The binder covers a surface of a bacterial FAS1-like dehydratase domain-containing protein where helices and loops lie beside an exposed strand, offering hydrophobic patches, charged side chains and free backbone groups. All structures and binding outcomes here are computed predictions, with nothing measured experimentally.

Target sequence: MATQVEFNRSLLGQPLPAGTFTVSKEGILAFCRAVGETNPLYTDEEWARRQGHPTLLAPPTYPNLFIRHLGRPEVLSVPVRQRMHAGQAVEPLRPIYAGDTLSATTRLKDVYTKTGRTGTMAFIVWETTFTNQRGEEVARVRESFMARL

Starting minibinder, 74 residues: MSEEDAEFSPEELIRRMEKIVNGEDEENDEELRRYLRSLRETIKGIEAYFRARGGKFVPVRWEFDVDTGELIVR

Structure prediction before any mutation:
Amino acid sequence: MATQVEFNRSLLGQPLPAGTFTVSKEGILAFCRAVGETNPLYTDEEWARRQGHPTLLAPPTYPNLFIRHLGRPEVLSVPVRQRMHAGQAVEPLRPIYAGDTLSATTRLKDVYTKTGRTGTMAFIVWETTFTNQRGEEVARVRESFMARL
Amino acid sequence: MSEEDAEFSPEELIRRMEKIVNGEDEENDEELRRYLRSLRETIKGIEAYFRARGGKFVPVRWEFDVDTGELIVR
Repeated sequence: MATQVEFNRSLLGQPLPAGTFTVSKEGILAFCRAVGETNPLYTDEEWARRQGHPTLLAPPTYPNLFIRHLGRPEVLSVPVRQRMHAGQAVEPLRPIYAGDTLSATTRLKDVYTKTGRTGTMAFIVWETTFTNQRGEEVARVRESFMARL
Repeated sequence: MSEEDAEFSPEELIRRMEKIVNGEDEENDEELRRYLRSLRETIKGIEAYFRARGGKFVPVRWEFDVDTGELIVR
């Protein structure tokens, strides 16, 4: 089915390096405060160690913090009136620990449109894979943005 | 020219999130509040799933629809 909005099709499926991010205990604790997370796996290092983990864990959505900083190329070829976050999906693959370094690779997965009473909206879907310093994939995050045309 | 050219670091984003929680936030916070809510709900869904599976870490995809508030396992 043809897309009703012009966009940079060369980006579809193209893996783009999106940066490297450190996971710190301070960052995990601040994130937990910000989102209201109280699970001691993510808030109490000694408790996490007693549960058999090497150190404090990040909550499974912690990589989403880094997604908002990925510097992505312009996708749509037309002016837009409004942009907003439209949704997210998280696939946690392995535990993320304080001290990890995560490398991100992002990929444009889809561009599609919906037309309603207030006009046409374009949806842009990105998928980002995070890999730790041992080469293990720890998470995949799919994020959708909406732009009014 | 302004420092707007610089992308927000994760640390700066966390500081902005903390301001929202503390009621010290800037005018442009509605999208960030929705984003924070989506992250919180996704964490709760993932943890509930893990608890139901005996606490084992199992790869499962979670989707949170910001407009409807629904959490979907895929």

Each mutant is compared with the parent sequence, the best design so far. Changed positions always belong to the binder.

## Mutant 1: position 35

The change is Y to F at position 35, in helix 2, where tyrosine hydrogen-bonds to the backbone of target N64 and rests against R68 and H85. When it comes to this change, predicted binding stays about where it was. Phenylalanine touches all three plus target Q88, suggesting the hydroxyl is dispensable. The parent sequence stays.

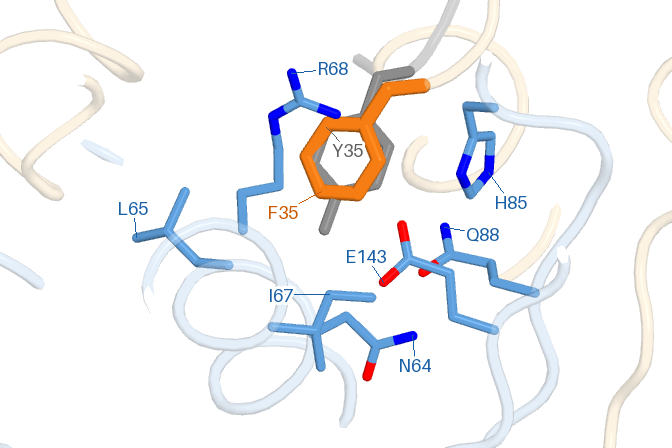
Y to F at position 35, old side chain gray and new orange, with target residues including N64, R68 and H85 in blue. Only one of the repeated predictions is pictured each time, with dashes for its possible hydrogen bonds; only those that persist from model to model count as bonds in the text.

## Mutant 2: position 43

I to Q at position 43 replaces a helix 2 isoleucine lying against target P59 and T61. The modeled complex suggests that this greatly tightens binding. Glutamine hydrogen-bonds to target E37 and to both side chain and backbone of T61, probably satisfying polar groups that isoleucine cannot. This mutant becomes the parent sequence.

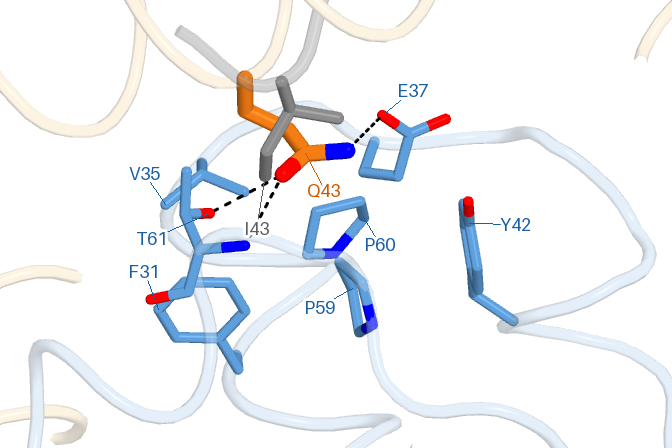
I to Q at position 43, near target E37, P59 and T61.

## Mutant 3: position 35

Y to F at position 35 now accompanies Q43, again removing the hydroxyl bonded to target N64. In comparison to the parent sequence, the mutant shows essentially no change in predicted affinity. The ring still meets target R68 and H85, which apparently suffices. The change is not kept.

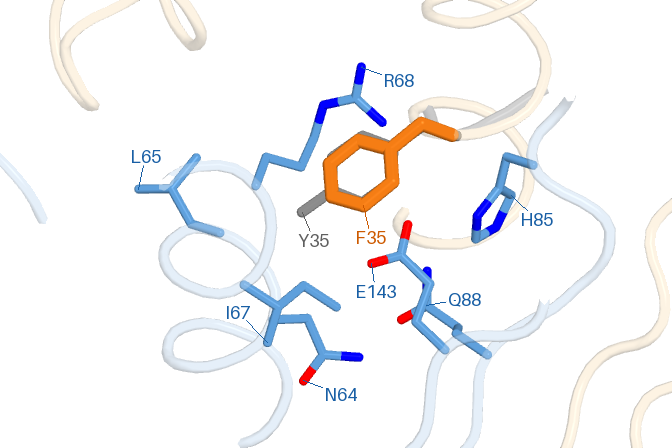
Y to F at position 35, near target N64, R68 and H85.

## Mutant 4: positions 7 and 38

E to Y at position 7 replaces a loop residue salt-bridged to target R68, and S to Y at position 38 a helix 2 serine hydrogen-bonded to target H85 and Q88. With this pair, predicted binding gets worse. The tyrosines touch R68 and Q88 respectively, but the polar bonds disappear, which may explain the loss. Neither is kept.

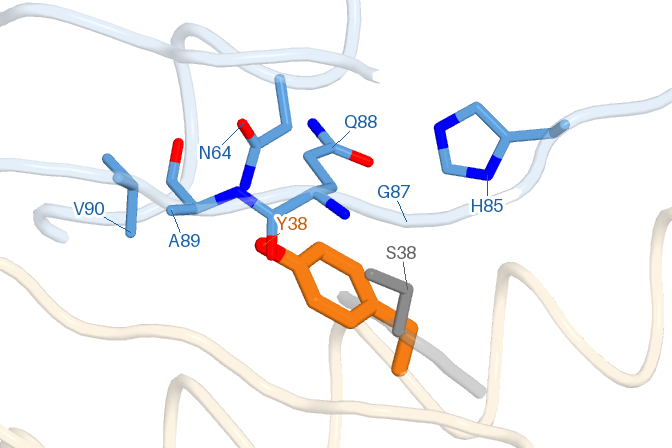
S to Y at position 38, near target H85 and Q88.

## Mutant 5: positions 35 and 61

Y to D at position 35 removes the ring beside target R68 and H85. R to L at position 61 removes a strand arginine salt-bridged to target E91 and E127. The model suggests that together they greatly loosen binding. Aspartate pairs with target R68, leucine touches A89, and the binder shifts. Lost ring packing and lost bridges could both contribute, and both changes are dropped.

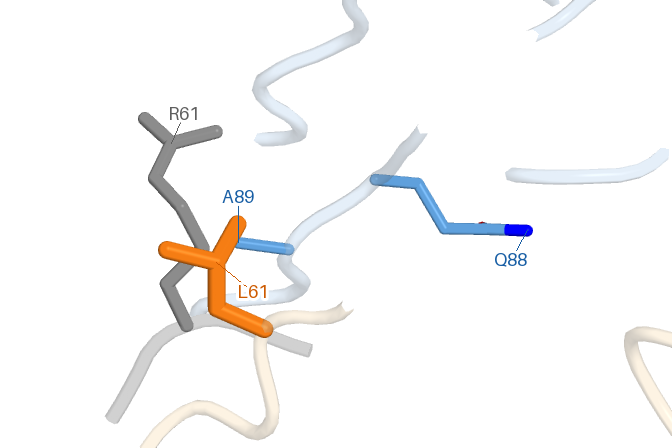
R to L at position 61, near target Q88 and A89, with the old binder overlaid on the new pose.

## Mutant 6: position 57

F to Y at position 57 alters a loop ring resting on target P92, L93 and R94. Against the parent sequence, expected affinity is about the same. Tyrosine also reaches target P95, but its hydroxyl makes no hydrogen bond to the target and seems to add little. It is not kept.

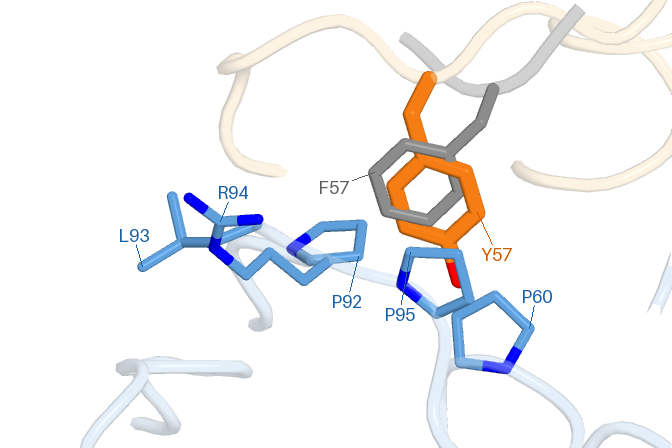
F to Y at position 57, beside target P92 through P95.

## Mutant 7: positions 18 and 64

E to F at position 18 replaces a helix 1 glutamate salt-bridged to target R33. F to L at position 64 alters a strand residue paired, backbone to backbone, with target Q88. For these changes, predicted binding gets much worse. Binder F18 leans on R33, while L64 loses the pairing and hardly reaches Q88. Loosened strand pairing is a plausible cause, though neither change is isolated. Both are discarded.

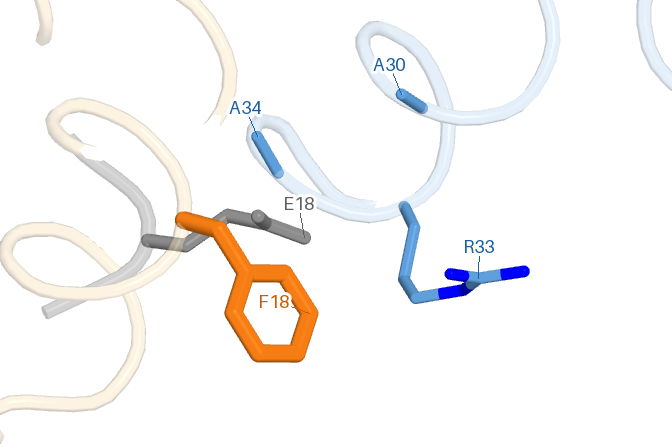
E to F at position 18, near target A30, R33 and A34.

## Mutant 8: position 60

V to M at position 60 lengthens a loop residue that only grazes target V90, E91 and P92. The modeled complex suggests that binding is essentially unchanged. Methionine makes equally little contact, probably explaining the indifference, and valine stays.

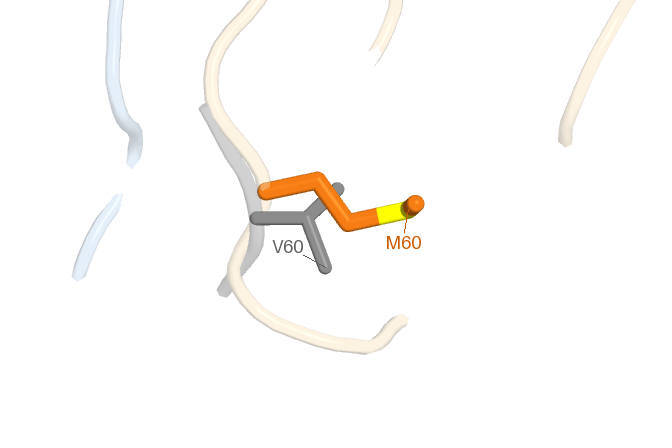
V to M at position 60, with no target residue close enough to draw.

## Mutant 9: positions 42 and 62

T to Q at position 42 alters a helix 2 contact with target T61, and W to M at position 62 a strand residue paired with target V90. Compared with the parent sequence, predicted affinity holds about level. Glutamine bonds to the backbone of target Q88 and V90, while methionine's backbone bond is to E91. Gains and losses may cancel, and neither change is kept.

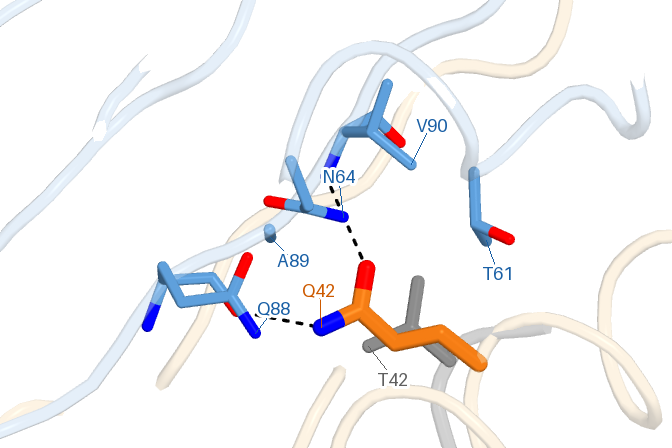
T to Q at position 42, near target T61, Q88 and V90.

## Mutant 10: positions 31 and 35

E to Y at position 31 joins Y to F at position 35, which removes the hydroxyl bonded to target N64. The helix 2 glutamate bridges to target R68 and touches M84 and H85, but sits near the like-charged E143. When it comes to this pair, predicted binding gets better.

Binder Y31 hydrogen-bonds to target E143 and contacts R68, M84, H85 and F145, while binder F35 meets target I67 and H85. The changes may cooperate in repacking this patch, although the contacts do not establish which interactions matter. Both enter the parent sequence.

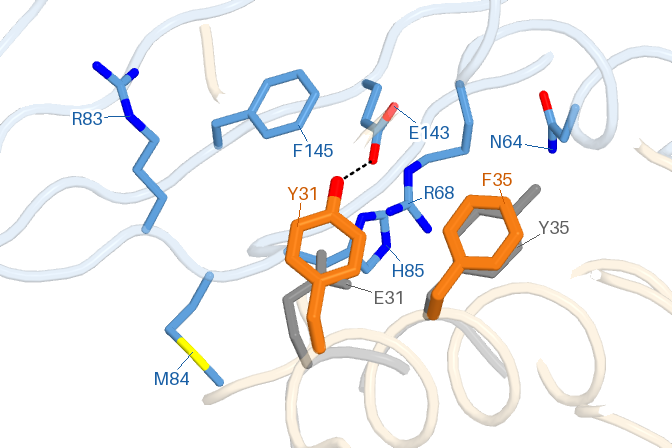
E to Y at position 31 and Y to F at position 35, near target R68, H85, E143 and F145.

## Mutant 11: positions 35 and 38

F to L at position 35 removes the ring against target I67 and H85, and S to F at position 38 the hydroxyl bonded to H85 and Q88. The model suggests much looser binding. Leucine scarcely reaches the target, while phenylalanine spreads over target N64 and Q88 through V90. Lost ring packing, lost hydrogen bonds or both may be responsible. Neither change survives.

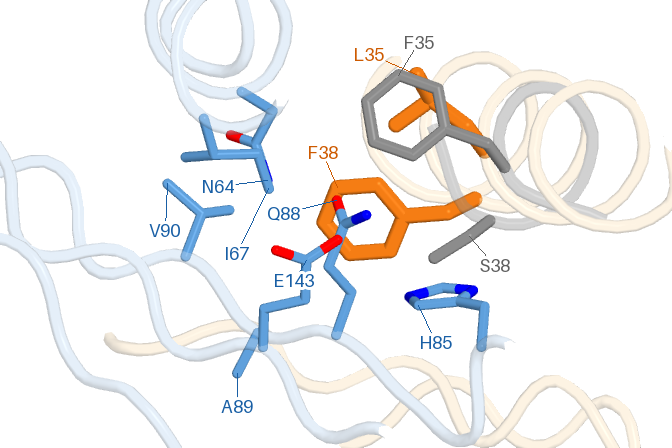
S to F at position 38 and F to L at position 35, near target I67, H85 and Q88.

## Mutant 12: positions 5 and 17

D to S at position 5 alters a loop contact with target R68, and M to R at position 17 a helix 1 contact with target A34. Relative to the parent sequence, the mutant shows a large loss of predicted affinity. Serine hardly meets R68, and binder A6 loses its backbone bond there. Arginine still touches A34, perhaps placing charge unfavorably on a hydrophobic patch. Either could be costly, and both are dropped.

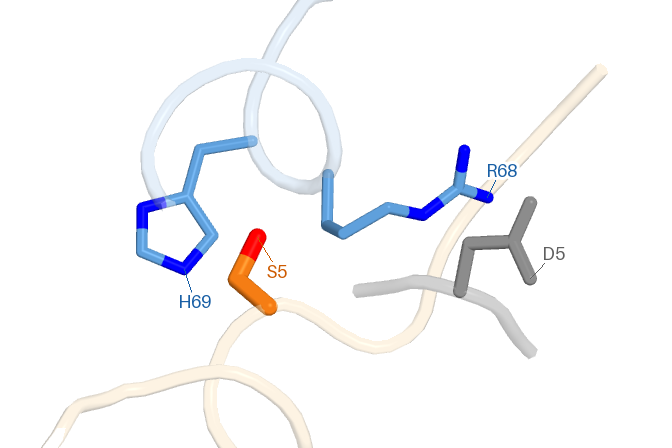
D to S at position 5, near target R68 and H69, with the old binder overlaid on the new pose.

## Mutant 13: position 57

F to L at position 57 removes the ring covering target P92, L93 and R94. Here, predicted binding stays about where it was. Leucine retains only P92, suggesting that wider coverage of this loop adds little. Phenylalanine remains.

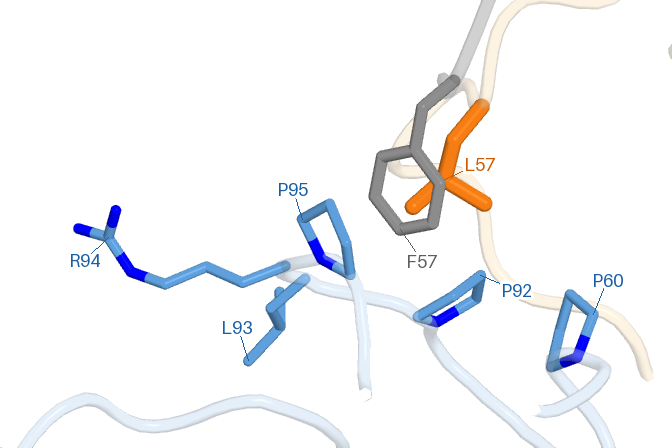
F to L at position 57, beside target P92 through P95.

## Mutant 14: positions 8 and 31

F to E at position 8 alters a loop residue with a backbone bond to target H69. Y to D at position 31 removes the tyrosine reaching target E143 and F145. The modeled complex suggests little change in binding. The H69 bond persists, and aspartate bridges to target R68 and bonds to the H85 backbone, possibly compensating for the ring. The parent sequence stays.

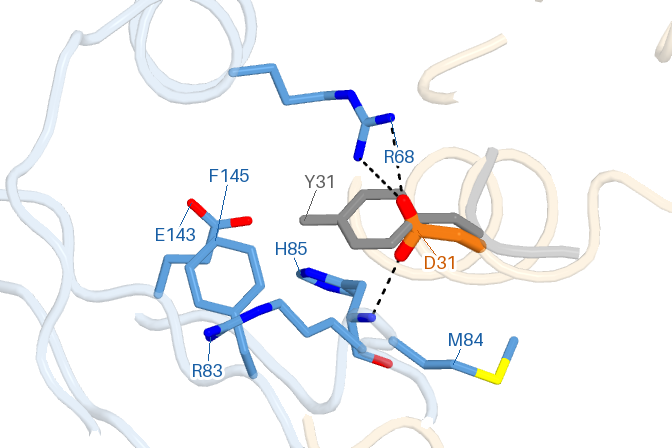
Y to D at position 31, near target R68, M84 and H85.

## Mutant 15: positions 59 and 64

P to I at position 59 replaces a loop proline on target L93, and F to D at position 64 alters the residue paired with target Q88. In comparison to the parent sequence, predicted affinity falls. Isoleucine touches target A89, aspartate has no stable contact, and binder Q43 loses its bond to the target T61 backbone. Disrupted strand pairing may contribute, as may losing proline's rigidity. Neither is kept.

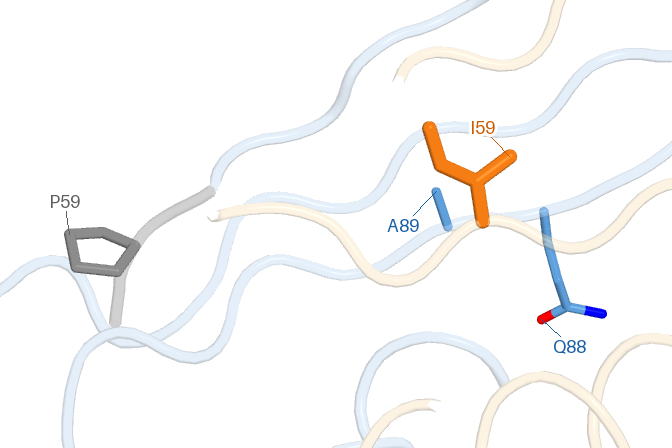
P to I at position 59, near target Q88 and A89, with the old binder overlaid on the new pose.

## Mutant 16: positions 18 and 62

E to L at position 18 removes the salt bridge to target R33, and W to A at position 62 trims the residue paired with target V90. With these changes, predicted binding gets better. Leucine lies against target R33 and A34, alanine preserves the backbone pairing, and binder I46 reaches target P92. Closer hydrophobic packing may explain the gain, though neither change can take sole credit. Both join the parent sequence.

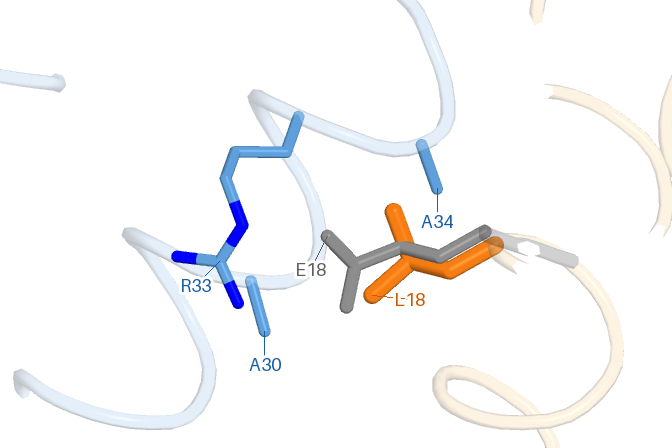
E to L at position 18, near target A30, R33 and A34.

## Mutant 17: positions 3 and 31

E to H at position 3 removes a loop salt bridge to target R83, and Y to D at position 31 again removes the tyrosine beside target E143 and F145. The model suggests that binding is about unchanged. Histidine finds no lasting contact, while aspartate engages target R68, M84 and H85, perhaps compensating again. Neither is kept.

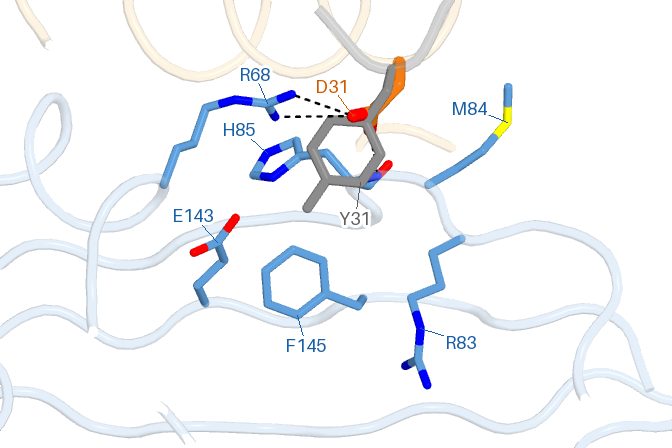
Y to D at position 31, near target R68, H85 and E143.

## The overall design

Mutant 16 ranks best, with predicted binding far better than the start. It carries L18, Y31, F35, Q43 and A62.

Final sequence: MSEEDAEFSPEELIRRMLKIVNGEDEENDEYLRRFLRSLRETQKGIEAYFRARGGKFVPVRAEFDVDTGELIVR

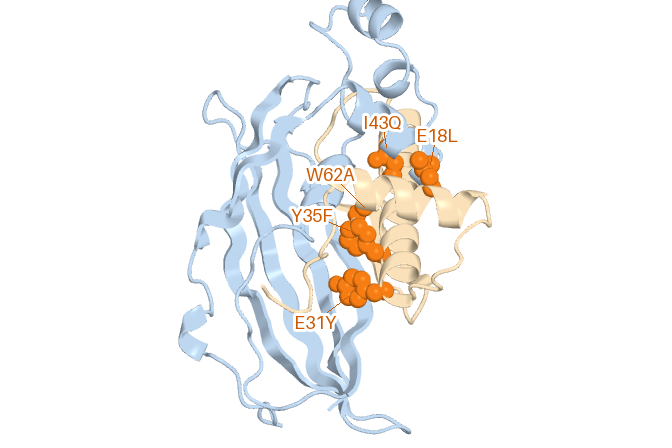
The final complex, target pale blue and binder pale orange, with side chains that differ from the start as orange spheres.

The predictions most clearly favor glutamine at binder position 43, hydrogen-bonding to target E37 and T61. They also favor an aromatic ring at 35 and a small polar residue at 38 beside target H85, hydrophobic residues at 17 and 18 over target A34, and a strand paired with target Q88 and V90, with phenylalanine at 64 and alanine sufficient at 62. These preferences rest mostly on paired changes and are less certain.

Binder position 31 appears to accept tyrosine or aspartate, and 57 and 60 tolerate the substitutions tried. The predictions disfavor combinations that remove the ring at 35 or 64, put a bulky aromatic at 38, or bring charge to 17 while loosening the N-terminal loop from target R68.